# Designing a nanobody against a DUF2922 domain-containing protein

Target, a DUF2922 domain-containing protein from Bacillota: MNRTLEMVFRAANGREVTISLADPLENLTLADVTTVMEDIIARNIFITTGGELRDIVDARIRTRETVSLA

Starting nanobody, numbered sequentially along the chain: QVQLVETGGGLVQTGGSLRLSCKASGRISFIAVNGWFRQAPGKERDFVAKILSTNGPTTYADSVKGRFTISRDNASNMVYLLMNNLKPEDTAVYYCAAMGLGFDEYDGPSFKKYWGQGTQVTVSS

All structures and binding outcomes here are computed predictions, not measurements.

## Across the three CDR loops

Q: What does Val33Tyr + Leu52Ile + Leu101Ile do to the nanobody's binding?

A: Predicted binding is essentially unchanged. Tyr33 adds target Leu28 and a hydrogen bond to the target's Glu26 backbone, Ile52 keeps the same partners, and Ile101 adds target Ile45, all without net benefit. The starting nanobody remains the current lead, which only an improved mutant replaces.

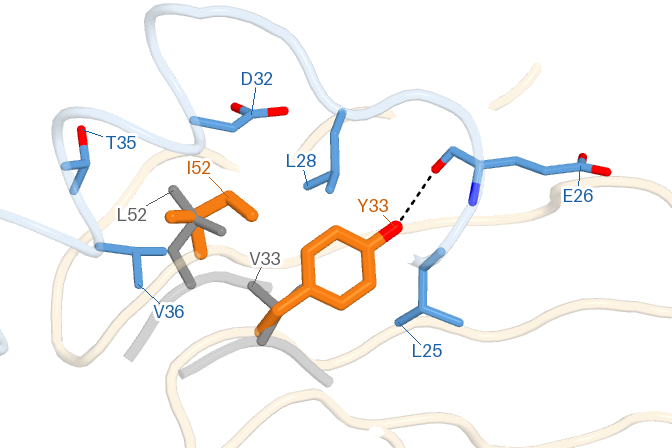
Leu52Ile and Val33Tyr near target Leu25, Glu26, Asp32 and Thr35, with old side chains gray, new ones orange and target residues blue. Dashes in these pictures mark polar contacts in a single prediction; the discussion ignores those that don't recur across predictions.

Q: Does Phe30Ser + Met99Ile make the association less stable?

A: Yes, it is predicted to be far less stable, with no reliable pose. Phe30 lay against target Asp39, Ile40, Arg43 and Ile45, and Met99 against target Leu21, Pro24, Leu25 and Leu28. Shorter side chains may leave these patches poorly covered.

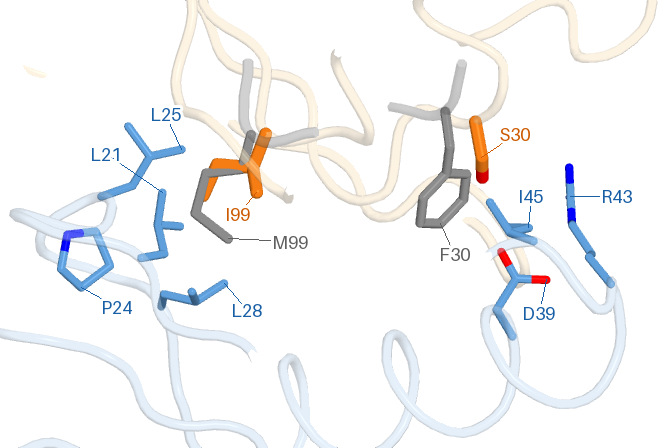
Met99Ile and Phe30Ser with target Leu21, Leu25, Arg43 and Ile45.

Q: Is binding lower or higher after Lys50Arg + Ser53Tyr + Phe111Leu?

A: Lower, in the prediction. Lys50 formed a salt bridge with target Asp32, Ser53 was peripheral, and Phe111 covered target Met7, Ile19, Leu21 and Ile40. The mutant's placement is too uncertain to reveal the cause.

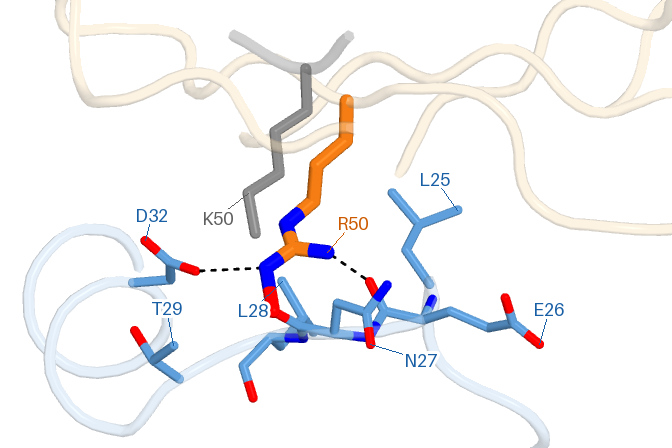
Lys50Arg with target Asn27 and Asp32.

Q: Rate Lys50Arg + Phe111Trp + Lys113Tyr: helps, hurts, or neutral?

A: It hurts predicted binding badly, and no dependable complex emerges. Tyrosine cannot keep Lys113's salt bridge to target Asp23, but the larger Arg50 or Trp111 could equally be responsible.

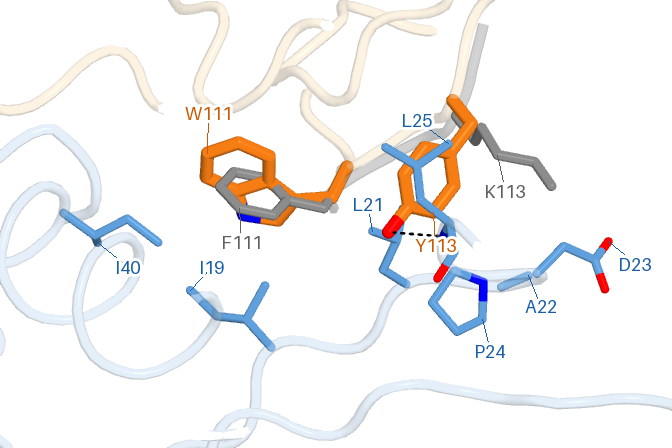
Phe111Trp and Lys113Tyr with target Ile19, Leu21 and Asp23.

Q: Does Thr54Ser + Phe111Ala cost us anything?

A: No, computed binding holds. Ser54 loses the hydrogen bond to target Asp39, and Ala111 retains only target Leu21, while binder Leu101 picks up target Ile40. The large ring at 111 appears dispensable here.

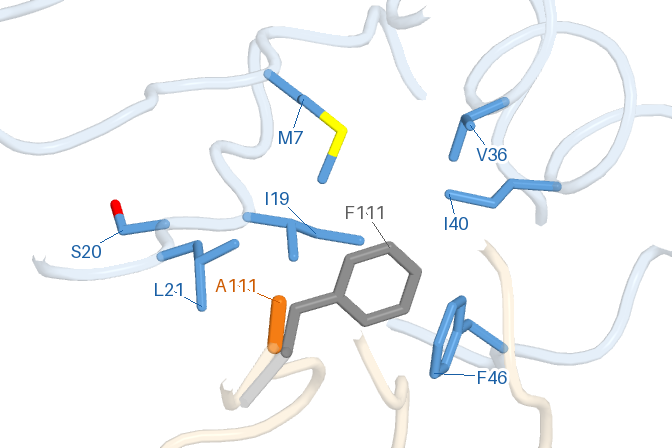
Phe111Ala with target Met7, Ile19, Leu21 and Ile40.

Q: Would Phe30Pro + Val33Leu + Leu101Met + Phe111Leu make binding worse or better?

A: Worse, as modelled. All the original side chains touched hydrophobic target residues, including Leu25, Ile40 and Phe46. Proline might also distort CDR1, but there is no trustworthy pose to check.

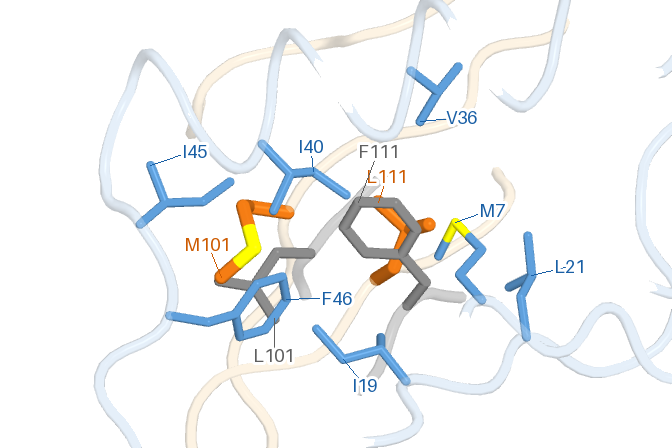
Phe111Leu and Leu101Met with target Leu21, Ile40 and Phe46.

Q: Explain what Ile31Leu + Pro109Gln does to binding.

A: It enhances predicted binding, and this mutant becomes the current lead. Binder position 31 has no steady contact before or after, and Gln109 trades proline's packing on target Phe46 for a graze of Ile45. The benefit may be indirect: binder Phe111 gains target Val36, and binder Trp115 gains target Leu25.

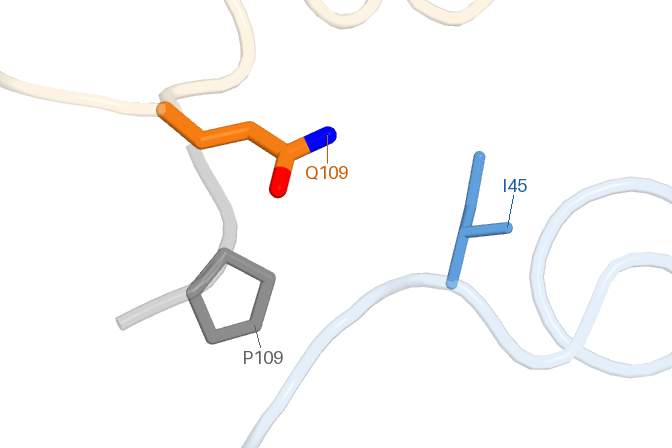
Pro109Gln near target Ile45, with the old binder laid onto the new pose.

Q: Does Pro57Arg + Lys113Tyr destabilize the association?

A: Yes, predicted stability falls sharply. Arg57 only brushes target Asp32. Tyr113 lies along target Leu21 through Leu25 but loses lysine's hydrogen bond to the Asp23 backbone. Binder Met99 leaves target Pro24 and Leu25, and binder Ser53 loses its bond to target Asp39. These shifts do not clearly explain so large a drop.

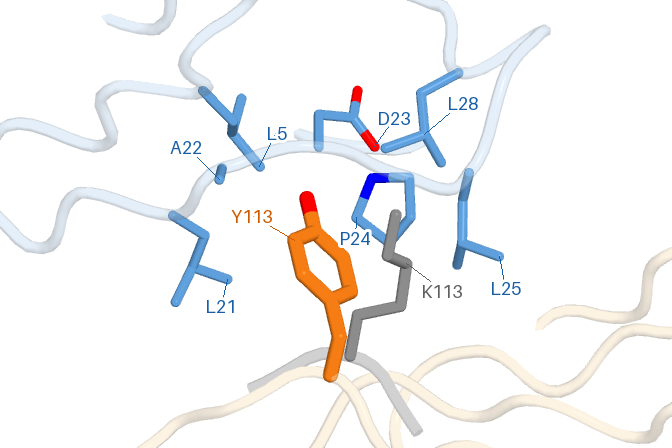
Lys113Tyr with target Leu21, Asp23, Pro24 and Leu25.

## The target helix

Q: Is binding lower or higher after Ala32Leu + Thr54Leu + Pro57Arg?

A: Higher, by prediction, making this the current lead. Ala32 reached only target Val36, whereas leucine also reaches Asp39, Ile40 and Arg43. Leu54 spreads over target Thr35, Glu38 and Asp39, hydrogen-bonding to the last through its own backbone. Arg57 has no steady contact, so fuller coverage of the helix is the likeliest explanation.

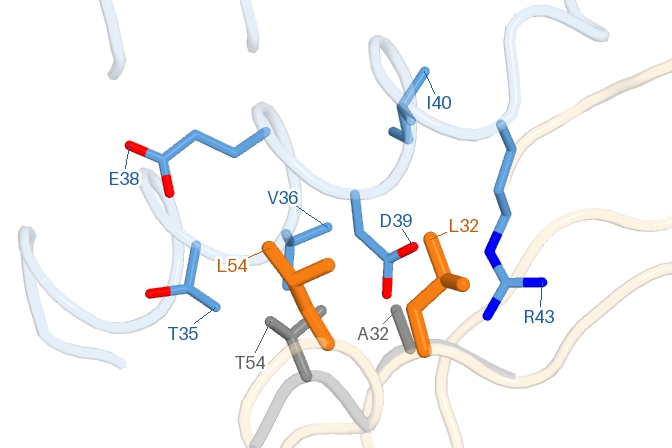
Thr54Leu and Ala32Leu with target Thr35, Val36, Asp39 and Ile40.

Q: Rate Leu32Phe + Leu52Arg + Leu101Ile + Ser110Pro: helps, hurts, or neutral?

A: It hurts modelled binding severely and leaves the pose unresolved. Leu32 and Leu52 both rested on the target helix, where bulkier replacements may not fit. Ile101 and Pro110 could also disturb CDR3 near target Phe46.

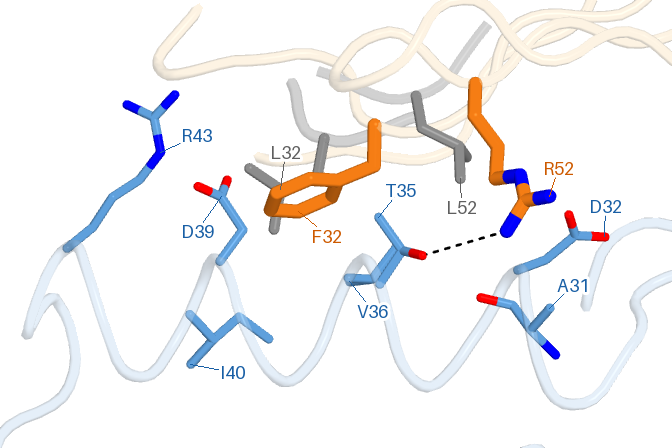
Leu32Phe and Leu52Arg with target Asp32, Thr35, Val36 and Asp39.

## The target strand and neighboring helix

Q: Does Leu101Pro + Ser110Val + Phe111Ala + Lys113Tyr cost any binding?

A: No, it gains predicted binding and becomes the current lead. Ala111 gives up most of the ring's packing but forms a backbone-to-backbone hydrogen bond with target Ser20. Tyr113 covers target Leu21, Pro24 and Leu25, bonding to the backbone of Leu25 instead of Asp23. Pro101 keeps target Ile45 and Phe46, and Val110 stays peripheral.

Ala111 appeared earlier in a neutral mutant and Tyr113 in much poorer ones, so context seems to matter. Together, these mutations may let CDR3 settle closer to the strand.

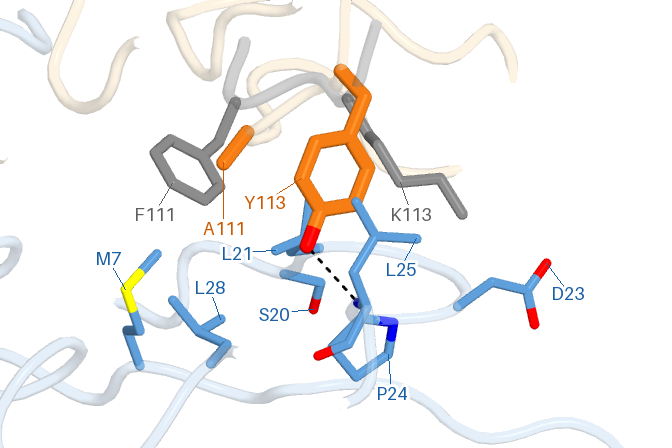
Lys113Tyr and Phe111Ala with target Ser20, Leu21, Pro24 and Leu25.

Q: Would Phe30Ser + Leu54Ile make binding worse or better?

A: Neither, according to the prediction. Phe30 by now packs only against target Ile45, which serine just grazes. Ile54 keeps target Asp39 but loses Thr35, Glu38 and the backbone hydrogen bond. These contacts seem expendable, and the current lead stays.

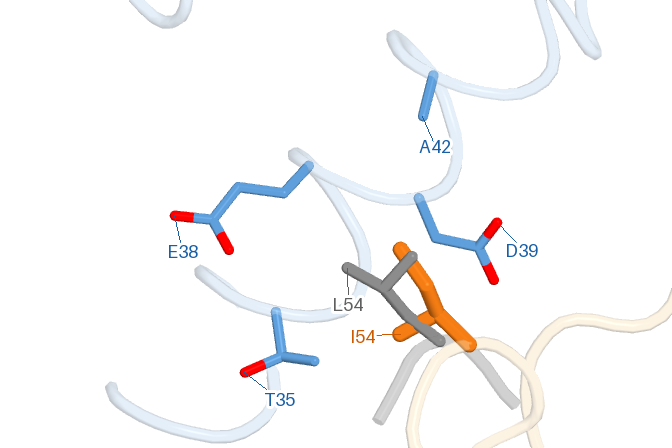
Leu54Ile with target Thr35, Glu38 and Asp39.

Q: Explain what Leu52Asp + Tyr113Phe does to binding.

A: It greatly impairs predicted binding, leaving no credible pose. Aspartate replaces a leucine resting on target Thr35 and may be repelled by that acidic helix. Phenylalanine also lacks the hydroxyl that presumably bonds to the target's Leu25 backbone.

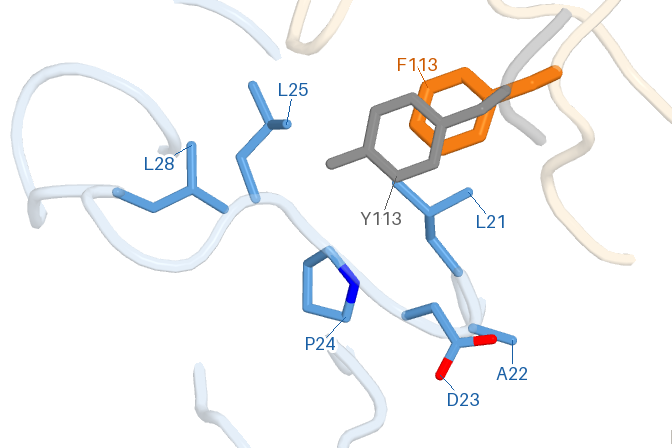
Tyr113Phe with target Leu21, Pro24 and Leu25.

Q: Does Leu52Trp + Ala111Thr make the association less stable?

A: Yes, computed stability drops. Trp52 adds target Asp32, and Thr111 adds target Met7, Phe46 and further bonding to Ser20. However, binder Leu32 loses target Val36, and binder Leu54 loses target Thr35 and its bond to Asp39. The added bulk may lever the nanobody away from the helix.

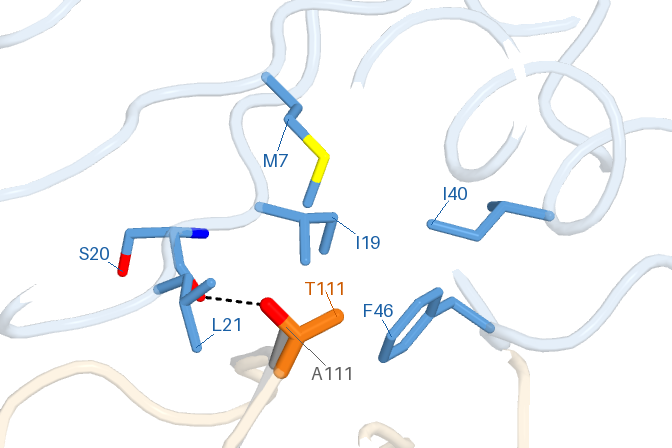
Ala111Thr with target Met7, Ser20, Leu21 and Phe46.

Q: Is binding lower or higher after Leu52Asn + Leu54Phe + Tyr113Lys?

A: Much lower, as predicted, and the new contacts are uncertain. The mutant replaces both leucines on target Thr35 and the ring on target Leu21, Pro24 and Leu25, plausibly weakening the helix and strand contacts at once.

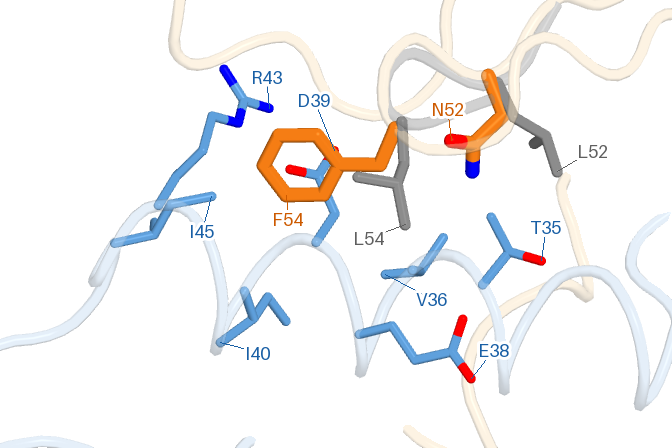
Leu54Phe and Leu52Asn near target Thr35, Glu38 and Asp39, with the mutant laid onto the earlier design's pose.

Q: Rate Leu31Ile + Gln109Pro + Ala111Leu + Tyr113Lys: helps, hurts, or neutral?

A: It hurts predicted binding. Ile31 keeps the backbone bond to target Arg43, and Leu111 gains packing. But Pro109 loses the bond glutamine now makes to the target's Ile47 backbone, and Lys113 bonds to the target's Asp23 backbone without replacing tyrosine's packing. These losses probably outweigh the gain.

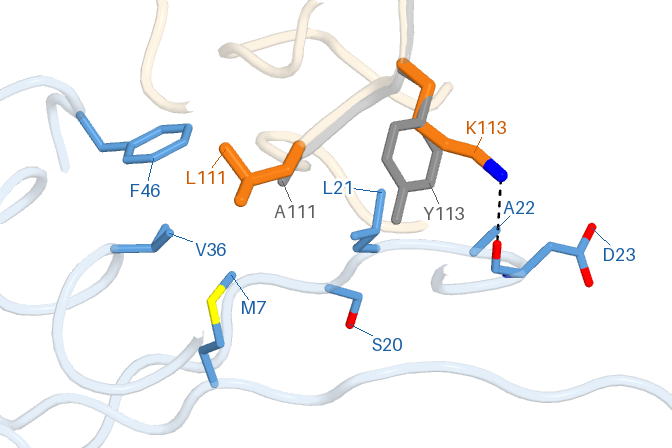
Ala111Leu and Tyr113Lys with target Met7, Ser20, Leu21 and Asp23.

Q: Does Arg57Ile + Met99Val + Tyr113Leu cost us anything?

A: Yes, modelled binding weakens. Position 57 hardly engages either way. Met99 reached target Leu21, Leu28 and Val36, whereas valine only skims Leu21. Leu113 retains just the packing on target Leu25. The shorter side chains probably underfill this hydrophobic patch.

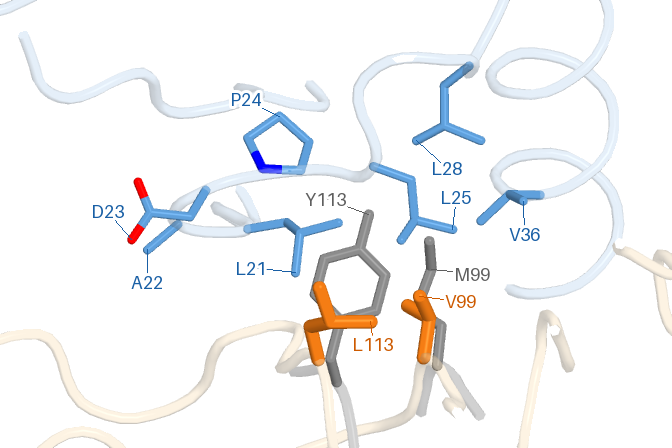
Tyr113Leu and Met99Val with target Leu21, Leu25, Leu28 and Val36.

Q: Would Leu52Thr + Leu54Arg + Tyr113Phe make binding worse or better?

A: Worse, in the computed result. Thr52 still touches target Thr35, and Arg54 trades its backbone bond to target Asp39 for a salt bridge with Glu38. Phe113 gains target Leu28 but loses Pro24 and the bond to Leu25. The salt bridge may not repay the lost hydrogen bonds.

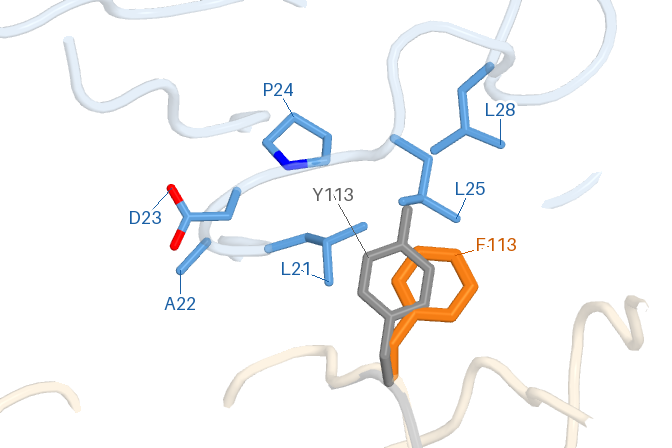
Tyr113Phe with target Leu21, Pro24, Leu25 and Leu28.

Q: What does Leu32Glu + Ser53Met + Val110Ala + Lys112Trp do to binding?

A: It strongly impairs predicted binding, with no reliable placement. Binder positions 53, 110 and 112 made only glancing contact, while Leu32 sat on target Val36, Asp39, Ile40 and Ile45. A negative charge on that greasy, acidic surface is the main suspect, though it is not tested alone.

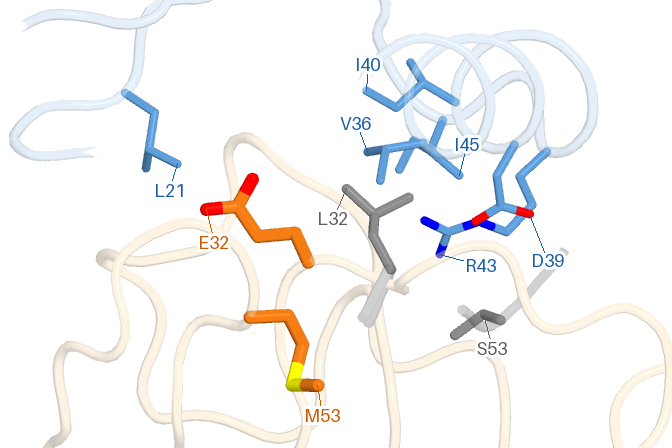
Leu32Glu and Ser53Met with target Val36, Asp39, Ile40 and Arg43.

## The whole interface

The best design carries Ile31Leu + Ala32Leu + Thr54Leu + Pro57Arg + Leu101Pro + Pro109Gln + Ser110Val + Phe111Ala + Lys113Tyr. It is predicted to bind far better than the starting nanobody, with a confidently modelled interface.

Final sequence: QVQLVETGGGLVQTGGSLRLSCKASGRISFLLVNGWFRQAPGKERDFVAKILSLNGRTTYADSVKGRFTISRDNASNMVYLLMNNLKPEDTAVYYCAAMGPGFDEYDGQVAKYYWGQGTQVTVSS

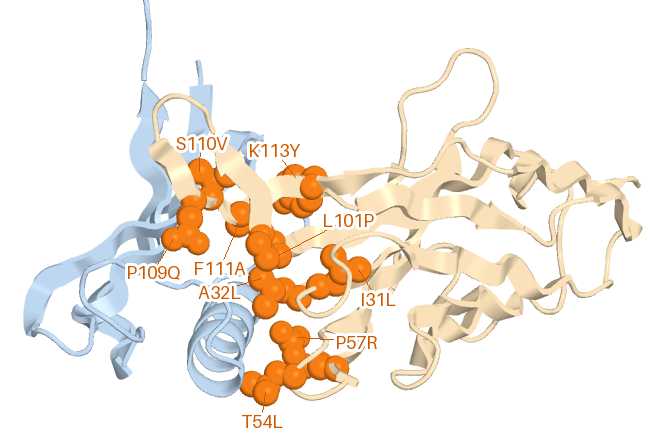
The final complex, with the target pale blue, the binder pale orange and side chains that differ from the start as orange spheres.

Because mutations came in groups, preferences at single positions are inferences. Along the target helix, the predictions favor medium-sized hydrophobic side chains at binder positions 32, 52 and 54, with binder Lys50 pairing with target Asp32.

Along the strand and adjoining loop, they favor a long Met99, a small Ala111 whose backbone pairs with target Ser20, and, in that setting, Tyr113 for both packing and hydrogen bonding. Binder Pro101 and Gln109 cover the target's Ile45 to Ile47 loop, while framework Phe37 and Trp115 meet target Leu25.

The predictions disfavor mutants that put charge or large rings at binder positions 32 or 52, shorten Met99, or enlarge Ala111 or replace Tyr113 once that pair is in place. Extra contacts at one site seem to help little when they cost the fit at another.